# Mutating an antibody Fv against ribosomal protein bS20

The target is small ribosomal subunit protein bS20 from the SAR202 cluster.

Target sequence: MPAAKARRQSVKNSQRNGSVRTATRTSIGKALRSVEGGDVDAATTSVGDAIRSIDLAVRKGLMHRNAAARRKSRISARLNKLQNA

Starting Fv, with each chain numbered sequentially: VH: EVKLLESGGGLVKPGGSLKLSCTASGIDVANYAFSWVRQIPEKRLEWVASIFNSGRVHYPDSVAGRFTISRDNVRNILYLQMSSLRSEDTALYYCARDMTAEYWGQGTLVTVSS VL: DIVMTQAAFSNPVTLGTSASISCRSTKSLNHDGDGISLYWYLQKPGQSPQLLIYQPYHLDSGVPNRFSSSGSGTDFTLRISRVEAEDVGVYYCAQLDDMKATFGGGTKLEIK

Predicted complex (target, then binder):
Amino acid sequence: MPAAKARRQSVKNSQRNGSVRTATRTSIGKALRSVEGGDVDAATTSVGDAIRSIDLAVRKGLMHRNAAARRKSRISARLNKLQNA
Amino acid sequence: EVKLLESGGGLVKPGGSLKLSCTASGIDVANYAFSWVRQIPEKRLEWVASIFNSGRVHYPDSVAGRFTISRDNVRNILYLQMSSLRSEDTALYYCARDMTAEYWGQGTLVTVSS
Amino acid sequence: DIVMTQAAFSNPVTLGTSASISCRSTKSLNHDGDGISLYWYLQKPGQSPQLLIYQPYHLDSGVPNRFSSSGSGTDFTLRISRVEAEDVGVYYCAQLDDMKATFGGGTKLEIK
């Protein structure tokens, strides 16, 4: 009985975490596309969304805080470059 | 619904000039980046101009100094002024929203021939 | 400048089977592990190009999931599983780097 309950809980966690990982990858892709498209307002919004998604992934234990910091720094630098272009 | 409609294409002699228009509806040209992309018939696509919503413009070396992108925010029209035209500028010219070109017009044909 | 190279034709395919279209760049398109500046477009007969895939495996809105993209560095592949008649057209790869856009020469997908 305990093993069956642990298995059901593990499947629930895996499904939820898979959804967070997918949402994070999608938001990063949208942000990079917006920056490359040259639309500052759209890029500002989508970079903000990507940063929030990365922060959620850290809270869920799906991304190490050091990796998250590097990714946020890189995407923010891309937005700053577009804003000054 | 975003719509882009190009016009102003036609036949022009080498060395001549032509101004293309792109009339936009469903979006304001002042608030978005736009680009011109040309297609040599049955061949490759080539980016030839962009204007960012900041107003800054970019061109490849192949047309720099000869083409000028601009916009009229009141009439909601994007322009491509072409001068010193050459036979290799013969192409179907598309207007597109931003550099990733998610929205395209139908194109306007420019033929440069003696 | 970056050159994007595609074969002009794919091998003809039977409806319902898979197709692959290759694209090569003269320079790596990787951006420090955060993305790859690669885009795929389809131009159906008599139509303007349309965006299929961006950065480099994300489907644009409304694009069926039988389309996928893979690769990194300088070699990229668009794969179409279960090819349909509406997939006929010319497929272009493109890169956007340093405020410049460069397109491949296009690959025509043909049905047997």
């Amino acid at each position: 009985m305990p093993a069956a309950k642990a298995r059901r809980q593990s499947v629930k966690n895996s499904q939820r975490n898979g959804s967070v990982r997918t949402a994070t990858r999608t938001s990063i892709g949208k942000a990079l596309r917006s920056v490359e498209g040259g639309d500052v307002d759209a890029a500002t919004t989508s970079v903000g969304d990507a940063i929030r998604s990365i922060d959620l992934a850290v809270r869920k234990g799906l991304m190490h805080r050091n990796a998250a910091a590097r990714r946020k720094s890189r995407i923010s630098a891309r937005l700053n470059k577009l804003q000054n272009a | 619904e975003v719509k882009l409609l190009e016009s102003g294409g036609g036949l022009v002699k080498p060395g001549g000039s032509l101004k293309l228009s792109c009339t936009a509806s469903g979006i304001d040209v002042a608030n978005y980046a736009f680009s011109w992309v040309r297609q040599i018939p049955e061949k490759r696509l080539e980016w030839v101009a962009s204007i960012f919503n900041s107003g800054r413009v970019h061109y490849p070396d192949s047309v720099a100094g000869r083409f000028t992108i601009s916009r009229d925010n009141v009439r909601n029209i994007l322009y491509l002024q072409m001068s010193s035209l050459r036979s290799e500028d013969t192409a179907l010219y598309y207007c597109a929203r931003d550099m990733t070109a998610e929205y395209w017009g139908q194109g306007t044909l420019v033929t440069v021939s003696s | 400048d970056i050159v994007m190279t595609q074969a002009a034709f794919s091998n003809p395919v039977t409806l319902g089977t898979s197709a692959s279209i290759s694209c090569r760049s003269t320079k790596s398109l990787n951006h420090d592990g955060d993305g790859i500046s690669l885009y795929w477009y389809l131009q159906k007969p008599g139509q303007s190009p349309q965006l299929l895939i961006y950065q480099p495996y994300h489907l644009d809105s409304g694009v069926p999931n039988r389309f996928s993209s893979s690769g990194s560095g300088t070699d990229f592949t668009l794969r179409i599983s279960r090819v349909e008649a509406e997939d006929v057209g010319v497929y272009y790869c493109a890169q956007l780097d340093d405020m410049k856009a460069t397109f491949g020469g296009g690959t025509k997908l043909e049905i047997k």

All structures and effects here come from comparing computed models of the interface, and none is measured.

## Charged edges and central loops

Trial 1 combines VH p.Asp98Ser + VH p.Glu102Ile + VL p.Asp34Ser. VH Asp98 lies against target Gly37, VH Glu102 pairs with target Arg33, and VL Asp34 pairs with target Arg71 while touching Arg74. The sequence containing these mutations is predicted to bind about as tightly as before, so the starting design remains the parent sequence. Both salt bridges disappear, but VL Ser34 hydrogen-bonds to target Arg78 and VL Asp32 pairs with that arginine, which may compensate.

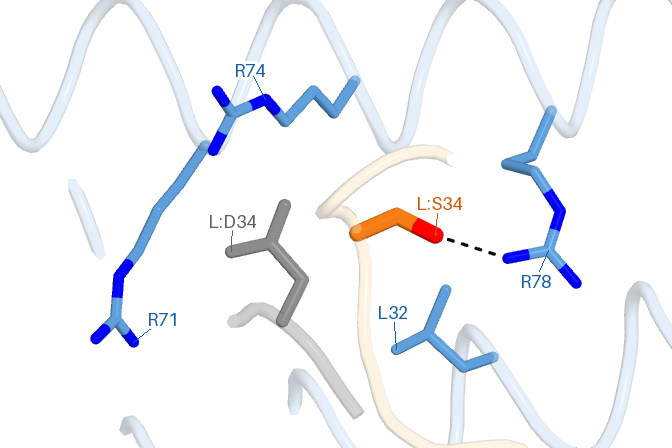
VL p.Asp34Ser near target Arg71, Arg74 and Arg78, with the old side chain gray, the new one orange and target residues blue. These views use one predicted model apiece and draw its polar contacts as dashes; only those that persist from model to model count as bonds in the text.

Trial 2 makes VH p.Asn53Lys in CDR-H2, where the asparagine only grazes the target from Gly38 to Asp41. With this mutation, the predicted association improves, and the variant becomes the parent sequence. VH Lys53 forms a salt bridge with target Asp41. The longer, positive side chain probably exploits an acidic patch that asparagine could hardly reach.

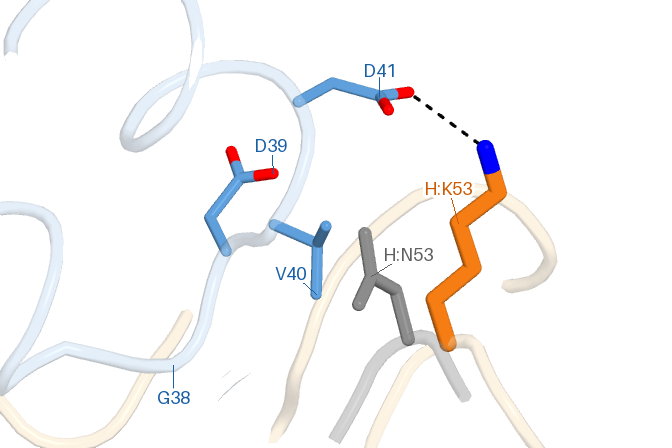
VH p.Asn53Lys beside target Gly38, Asp39, Val40 and Asp41.

Trial 3 combines VL p.Ser37Gln + p.Tyr54Thr + p.Leu96Pro. The serine hydrogen-bonds to target Glu36, the leucine rests against it, and the framework tyrosine covers target Gly29, Lys30 and Arg33. Swapping these in is expected to leave a far weaker binder, and they are dropped. The model cannot place the variant reliably, so there are no new contacts to interpret and no single mutation to blame.

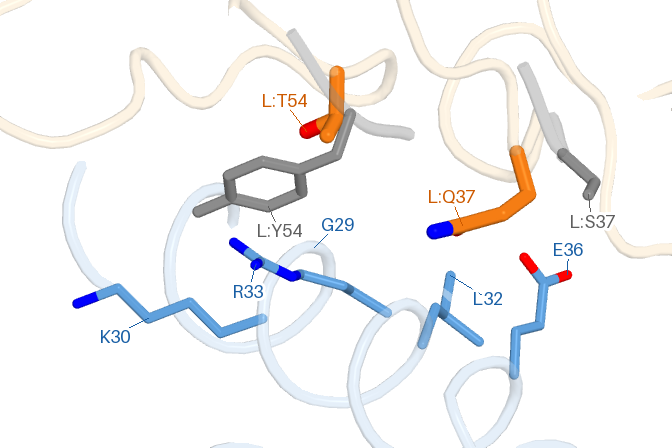
VL p.Tyr54Thr + p.Ser37Gln overlaid on the parent pose, with target Gly29, Lys30, Arg33 and Glu36.

Trial 4 makes VH p.Met99Ile in CDR-H3, where methionine touches target Gly37 and shares a backbone hydrogen bond with it. Scored against the target, this variant shows a large loss in predicted affinity and is discarded. VH Ile99 keeps no consistent contact. Isoleucine branches close to the backbone and may suit this loop's shape less well than methionine.

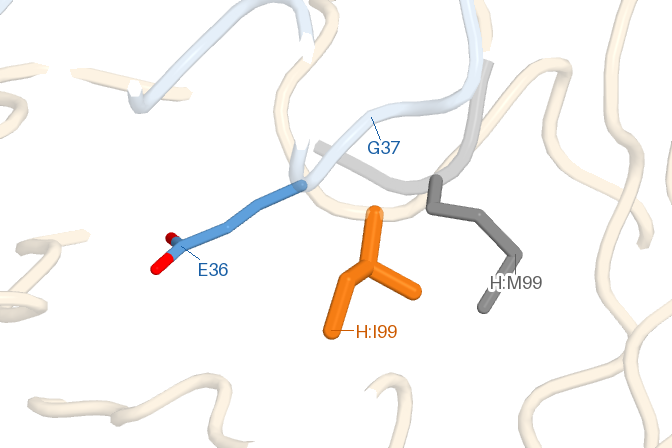
VH p.Met99Ile with target Glu36 and Gly37.

Trial 5 makes VH p.Asn31Lys in CDR-H1, where asparagine just brushes target Asp39. Next to the parent sequence, the variant is predicted to bind about equally well, and it is not kept. The lysine finds no lasting partner, although VH Ser54 gains a hydrogen bond to the backbone of target Ala85. Merely placing a positive charge near an acidic patch seems insufficient.

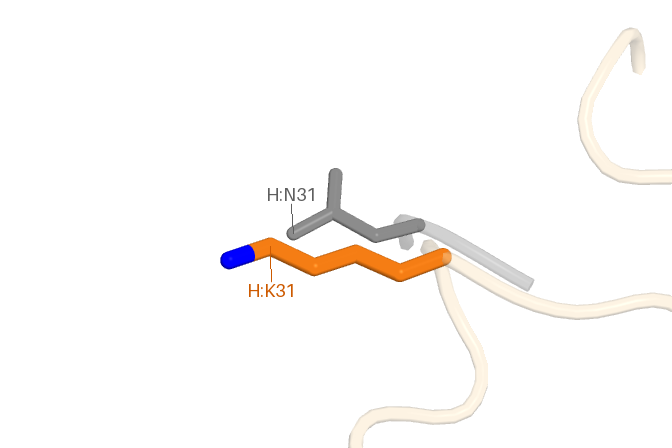
VH p.Asn31Lys, with no target residue close enough to be drawn.

## The VL loops and the target's helices

Trial 6 combines VH p.Tyr32Lys + VL p.Asp32Trp + VL p.Leu96His. The tyrosine rests on target Asp39, the aspartate's backbone hydrogen-bonds to target Arg74, and the leucine touches target Glu36. The sequence containing them is predicted to bind more loosely and is set aside. Its new contacts look attractive: VH Lys32 pairs with target Asp39, VL Trp32 lies across target Ile28, Leu32, Arg74, Ile75 and Arg78, and VL His96 still meets target Glu36. However, VL Tyr54 leaves target Gly29 and Lys30, and VL Asp60 loses its salt bridge to target Arg33. Those losses may outweigh the gains.

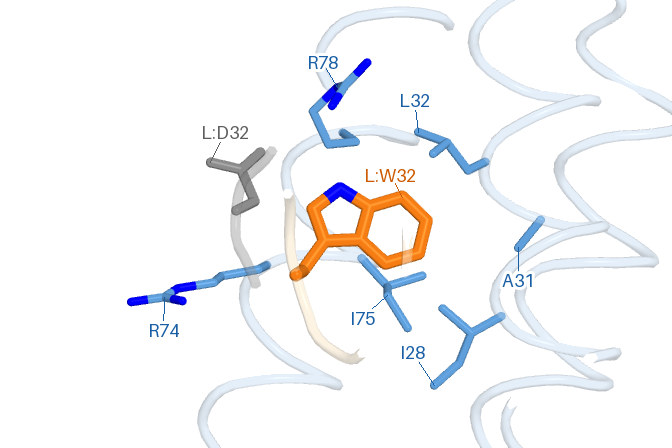
VL p.Asp32Trp with target Ile28, Leu32, Arg74, Ile75 and Arg78, the parent overlaid on the new pose.

Trial 7 makes VL p.Tyr39Met in CDR-L1, replacing a hydrogen-bond partner of target Glu36. With this mutation, the modelled association deteriorates sharply, so tyrosine stays. No dependable pose emerges. Methionine lacks both the ring and the hydroxyl, which suggests that a firmly positioned hydrogen-bond donor matters here.

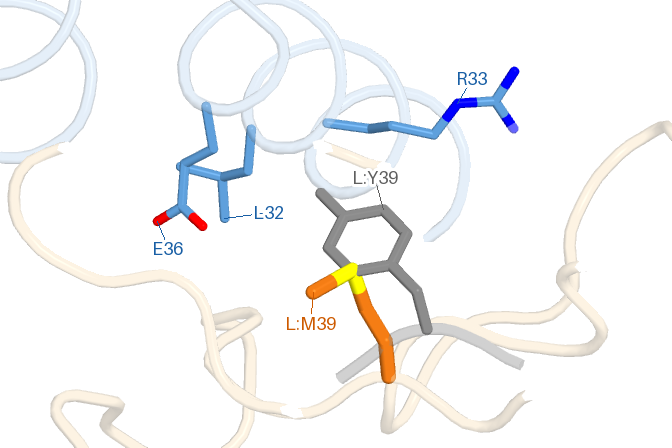
VL p.Tyr39Met with target Leu32, Arg33 and Glu36.

Trial 8 combines VH p.Phe52Tyr + VL p.Gly35Trp + VL p.Ile36Ala. The phenylalanine sits against target Leu82 and Ala85, the glycine scarcely reaches target Leu32, and the isoleucine has no regular contact. Swapping these in is expected to give a stronger binder, and all three enter the parent sequence.

VL Trp35 settles against target Arg25, Ile28 and Leu32 and hydrogen-bonds to the Arg25 backbone. VH Tyr52 keeps the old contacts, while VL Ala36 stays off the target. Other contacts rearrange, including loss of the salt bridge from VH Glu102 to target Arg33. Covering a hydrophobic helix surface with tryptophan is a plausible source of the gain, but no variant isolates it.

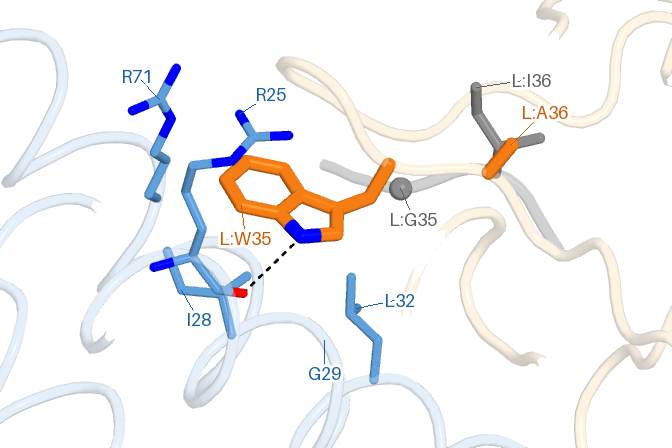
VL p.Gly35Trp + p.Ile36Ala with target Arg25, Ile28, Gly29, Leu32 and Arg71.

Trial 9 makes VL p.His58Phe in CDR-L2, where histidine skims target Arg25, Thr26 and Gly29. This variant shows essentially no change in predicted affinity and is not adopted. Phenylalanine sits more closely against the same residues, but this partly polar surface may offer little reward for a hydrophobic ring.

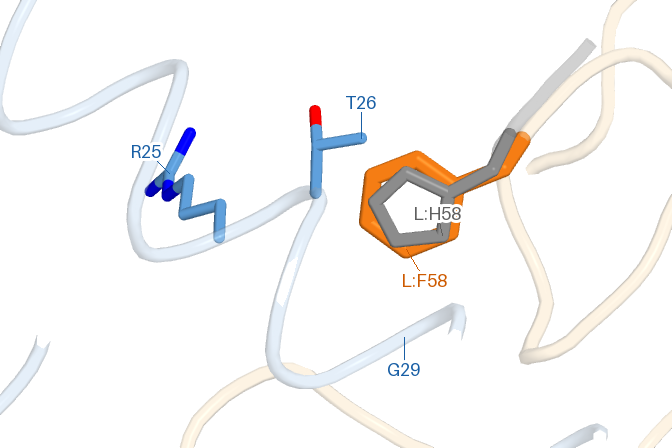
VL p.His58Phe with target Arg25, Thr26 and Gly29.

Trial 10 combines VL p.Ser37Arg + p.Tyr54Ser + p.Tyr57Phe. VL Ser37 hydrogen-bonds to target Glu36, VL Tyr54 covers target Gly29, Lys30 and Arg33, and VL Tyr57 grazes target Arg25. Next to the parent sequence, the variant is predicted to bind far worse, and it is rejected. The new arginine touches target Glu36 without the hydrogen bond and approaches the like-charged target Arg78. VL Ser54 hardly reaches the helix, VL Phe57 remains marginal, and VL His31 loses its bond to target Glu36. Repulsion, lost packing and broken hydrogen bonds could all contribute.

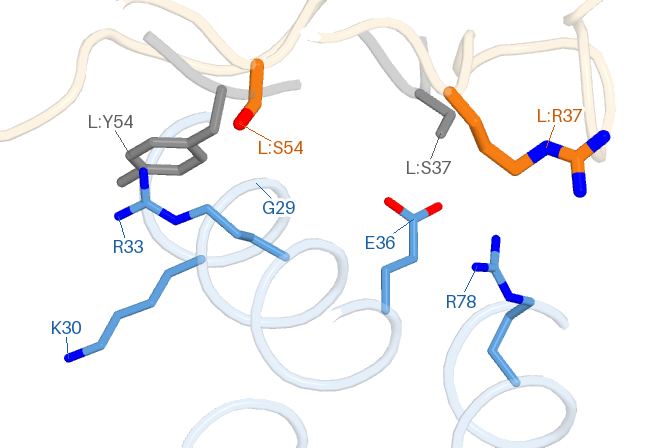
VL p.Ser37Arg + p.Tyr54Ser with target Gly29, Lys30, Arg33, Glu36 and Arg78.

Trial 11 makes VL p.Tyr39Lys, where tyrosine now lies against target Arg33 as well as bonding to Glu36. The sequence containing it is predicted to bind much more loosely and is dropped. Lysine does form a salt bridge with target Glu36, but the pose shifts and VH Arg97 loses its pairing with target Asp39. Complementary charge apparently cannot replace the tyrosine's shape.

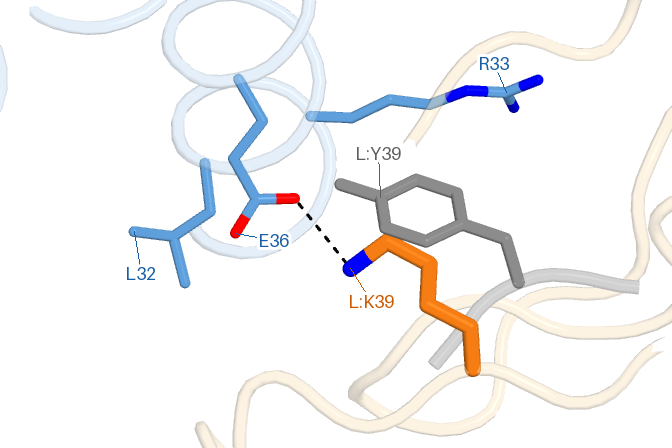
VL p.Tyr39Lys with target Leu32, Arg33 and Glu36.

Trial 12 makes VL p.Gly33Gln in CDR-L1, at a glycine in faint contact with target Arg71. With this mutation, the predicted association seems to hold, and the parent sequence is unchanged. Glutamine finds no stable partner. VL Asp32 loses its salt bridge to target Arg70 while VL Asp34 gains one to target Arg71, possibly an even trade.

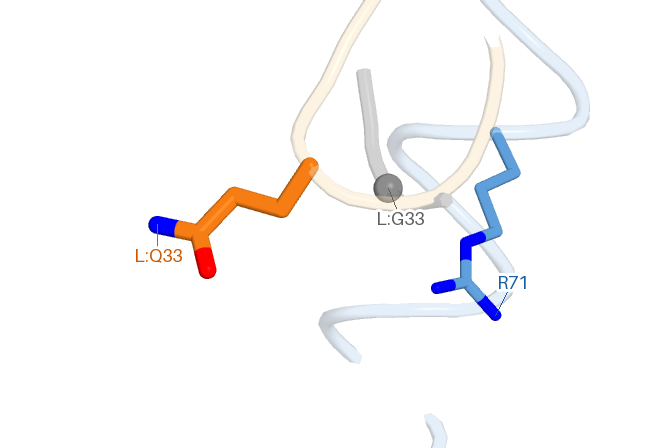
VL p.Gly33Gln with target Arg71.

## Around target Glu36, Gly37 and the C-terminus

Trial 13 combines VH p.Arg56Asn + p.Met99Ile + p.Glu102Gln. The arginine touches target Ala85, the methionine's backbone bonds to target Gly37, and the glutamate now has no persistent contact. Swapping these in is expected to leave a much weaker binder, so none is kept. VH Asn56 bonds to the backbone of target Ala85, VH Gln102 brushes target Arg33, and this time VH Ile99 retains the backbone bond. Nearby, VH Arg97 loses target Asp39 and VH Thr100 loses target Arg33. Trial 4 makes isoleucine the leading suspect, perhaps through a wider disturbance of CDR-H3.

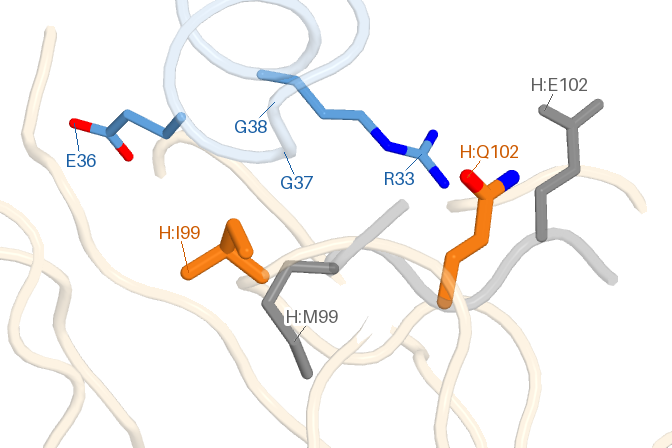
VH p.Met99Ile + p.Glu102Gln with target Arg33, Glu36, Gly37 and Gly38.

Trial 14 makes VL p.Tyr39Trp at the tyrosine that contacts target Arg33 and Glu36. Scored against the target, this variant shows a large loss in computed affinity and is discarded. Tryptophan touches both residues but makes no hydrogen bond to the glutamate. Together with the methionine and lysine results, this suggests that the site needs tyrosine's particular combination of ring size and hydroxyl position.

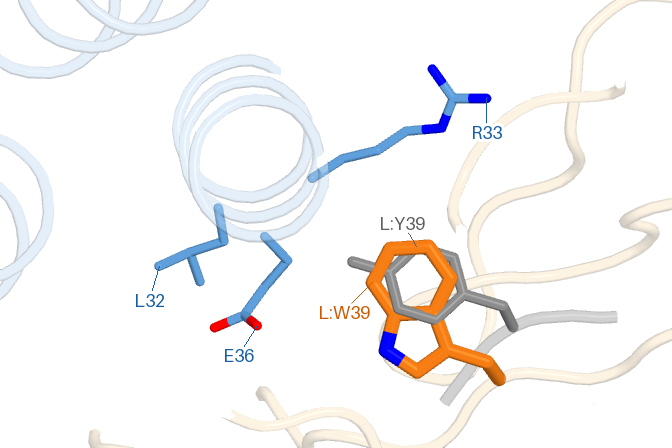
VL p.Tyr39Trp with target Leu32, Arg33 and Glu36.

Trial 15 combines VH p.Tyr32Asp + VH p.Met99Asp + VL p.Tyr39Lys. The original residues respectively graze target Asp39, bond to the backbone of target Gly37, and engage target Arg33 and Glu36. Next to the parent sequence, the variant is predicted to bind far worse and is not retained. Its placement is too uncertain to read contacts from. The lysine was already damaging alone, and the aspartates may add repulsion near the target's acidic residues.

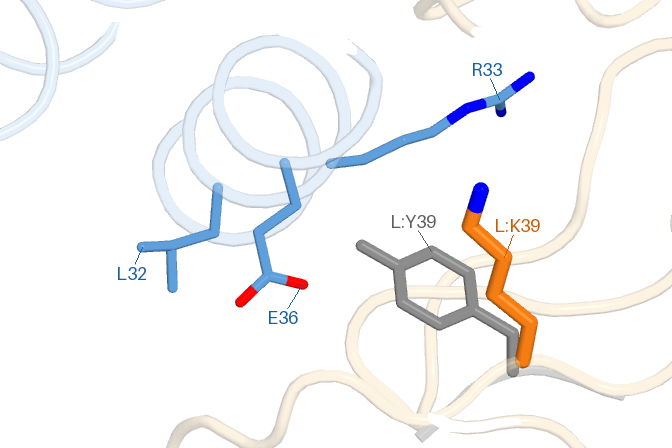
VL p.Tyr39Lys overlaid on the parent pose, with target Leu32, Arg33 and Glu36.

Trial 16 makes VH p.Tyr52Asn, removing a ring that rests on target Leu82 and Ala85. The sequence containing it is predicted to bind with about the same tightness, and tyrosine is retained. Asparagine only skims target Ala85, while VH Glu102 regains its salt bridge to target Arg33 and some other contacts lapse. Either the ring contributes little or the rearrangement makes up for it.

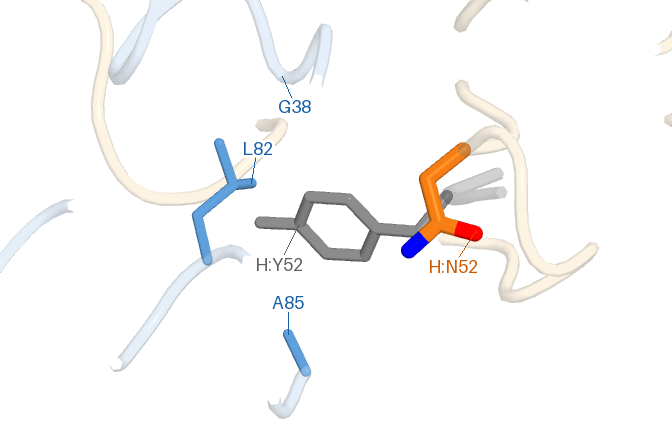
VH p.Tyr52Asn with target Gly38, Leu82 and Ala85.

Trial 17 makes VL p.Ser37Asn at the serine that hydrogen-bonds to target Glu36. With this mutation, the predicted association deteriorates greatly, so serine stays. Asparagine touches the glutamate without bonding to it. VL His31 also loses its bond to that glutamate, and VL Trp35 its bond to target Arg25. Even a modestly larger side chain seems to unsettle CDR-L1.

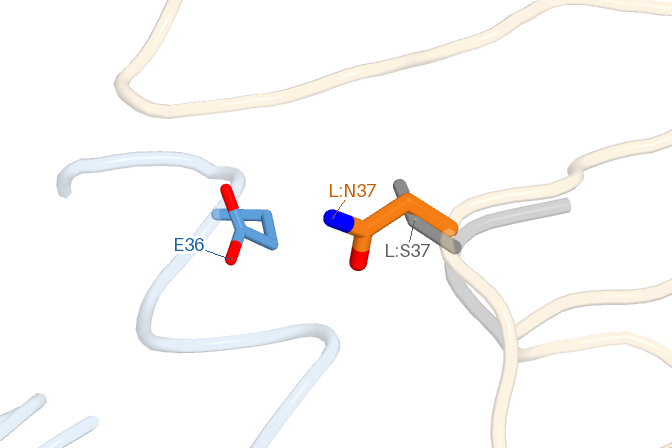
VL p.Ser37Asn with target Glu36.

## The interface as a whole

The best design is the sequence from trial 8, carrying VH p.Phe52Tyr + p.Asn53Lys and VL p.Gly35Trp + p.Ile36Ala. It is predicted to bind far better than the starting Fv, with moderate confidence in the modelled interface.

Final Fv: VH: EVKLLESGGGLVKPGGSLKLSCTASGIDVANYAFSWVRQIPEKRLEWVASIYKSGRVHYPDSVAGRFTISRDNVRNILYLQMSSLRSEDTALYYCARDMTAEYWGQGTLVTVSS VL: DIVMTQAAFSNPVTLGTSASISCRSTKSLNHDGDWASLYWYLQKPGQSPQLLIYQPYHLDSGVPNRFSSSGSGTDFTLRISRVEAEDVGVYYCAQLDDMKATFGGGTKLEIK

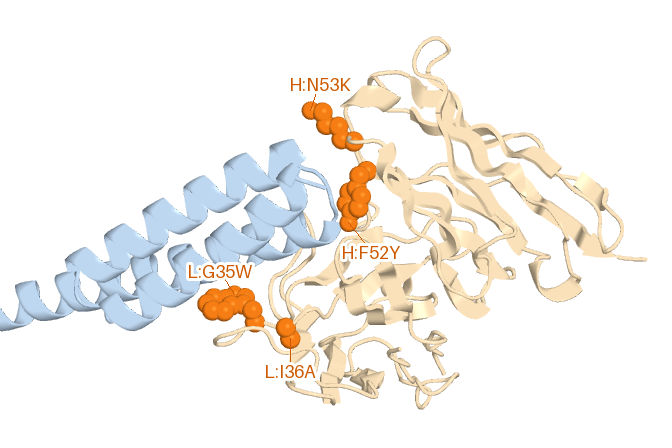
The final complex, with the target pale blue, the binder pale orange and the side chains that differ from the start as orange spheres.

The predictions favor a binder that surrounds target Glu36 with well-placed hydrogen-bond donors, here VL His31, Ser37, Tyr39, Gln55 and the VL Met99 backbone. They prefer a small hydroxyl side chain at VL position 37 and tyrosine at VL position 39, since every variant altering either fares far worse. They also favor keeping VH Met99, whose backbone meets target Gly37. The ring of VL Tyr54 and the negative charge of VL Asp60 appear useful against target Arg33, though that evidence comes only from combined mutations.

Around this core, the predictions favor lysine at VH position 53 to reach target Asp41, and probably a large aromatic at VL position 35 to cover target Ile28 and Leu32. VH positions 31 and 52 and VL positions 33 and 58 tolerate the single substitutions tried, without benefit. The changes to avoid, on this evidence, are enlarging VL Ser37, replacing VL Tyr39, putting isoleucine at VH position 99, and adding salt bridges or bulk at the expense of contacts around target Arg33 and Glu36.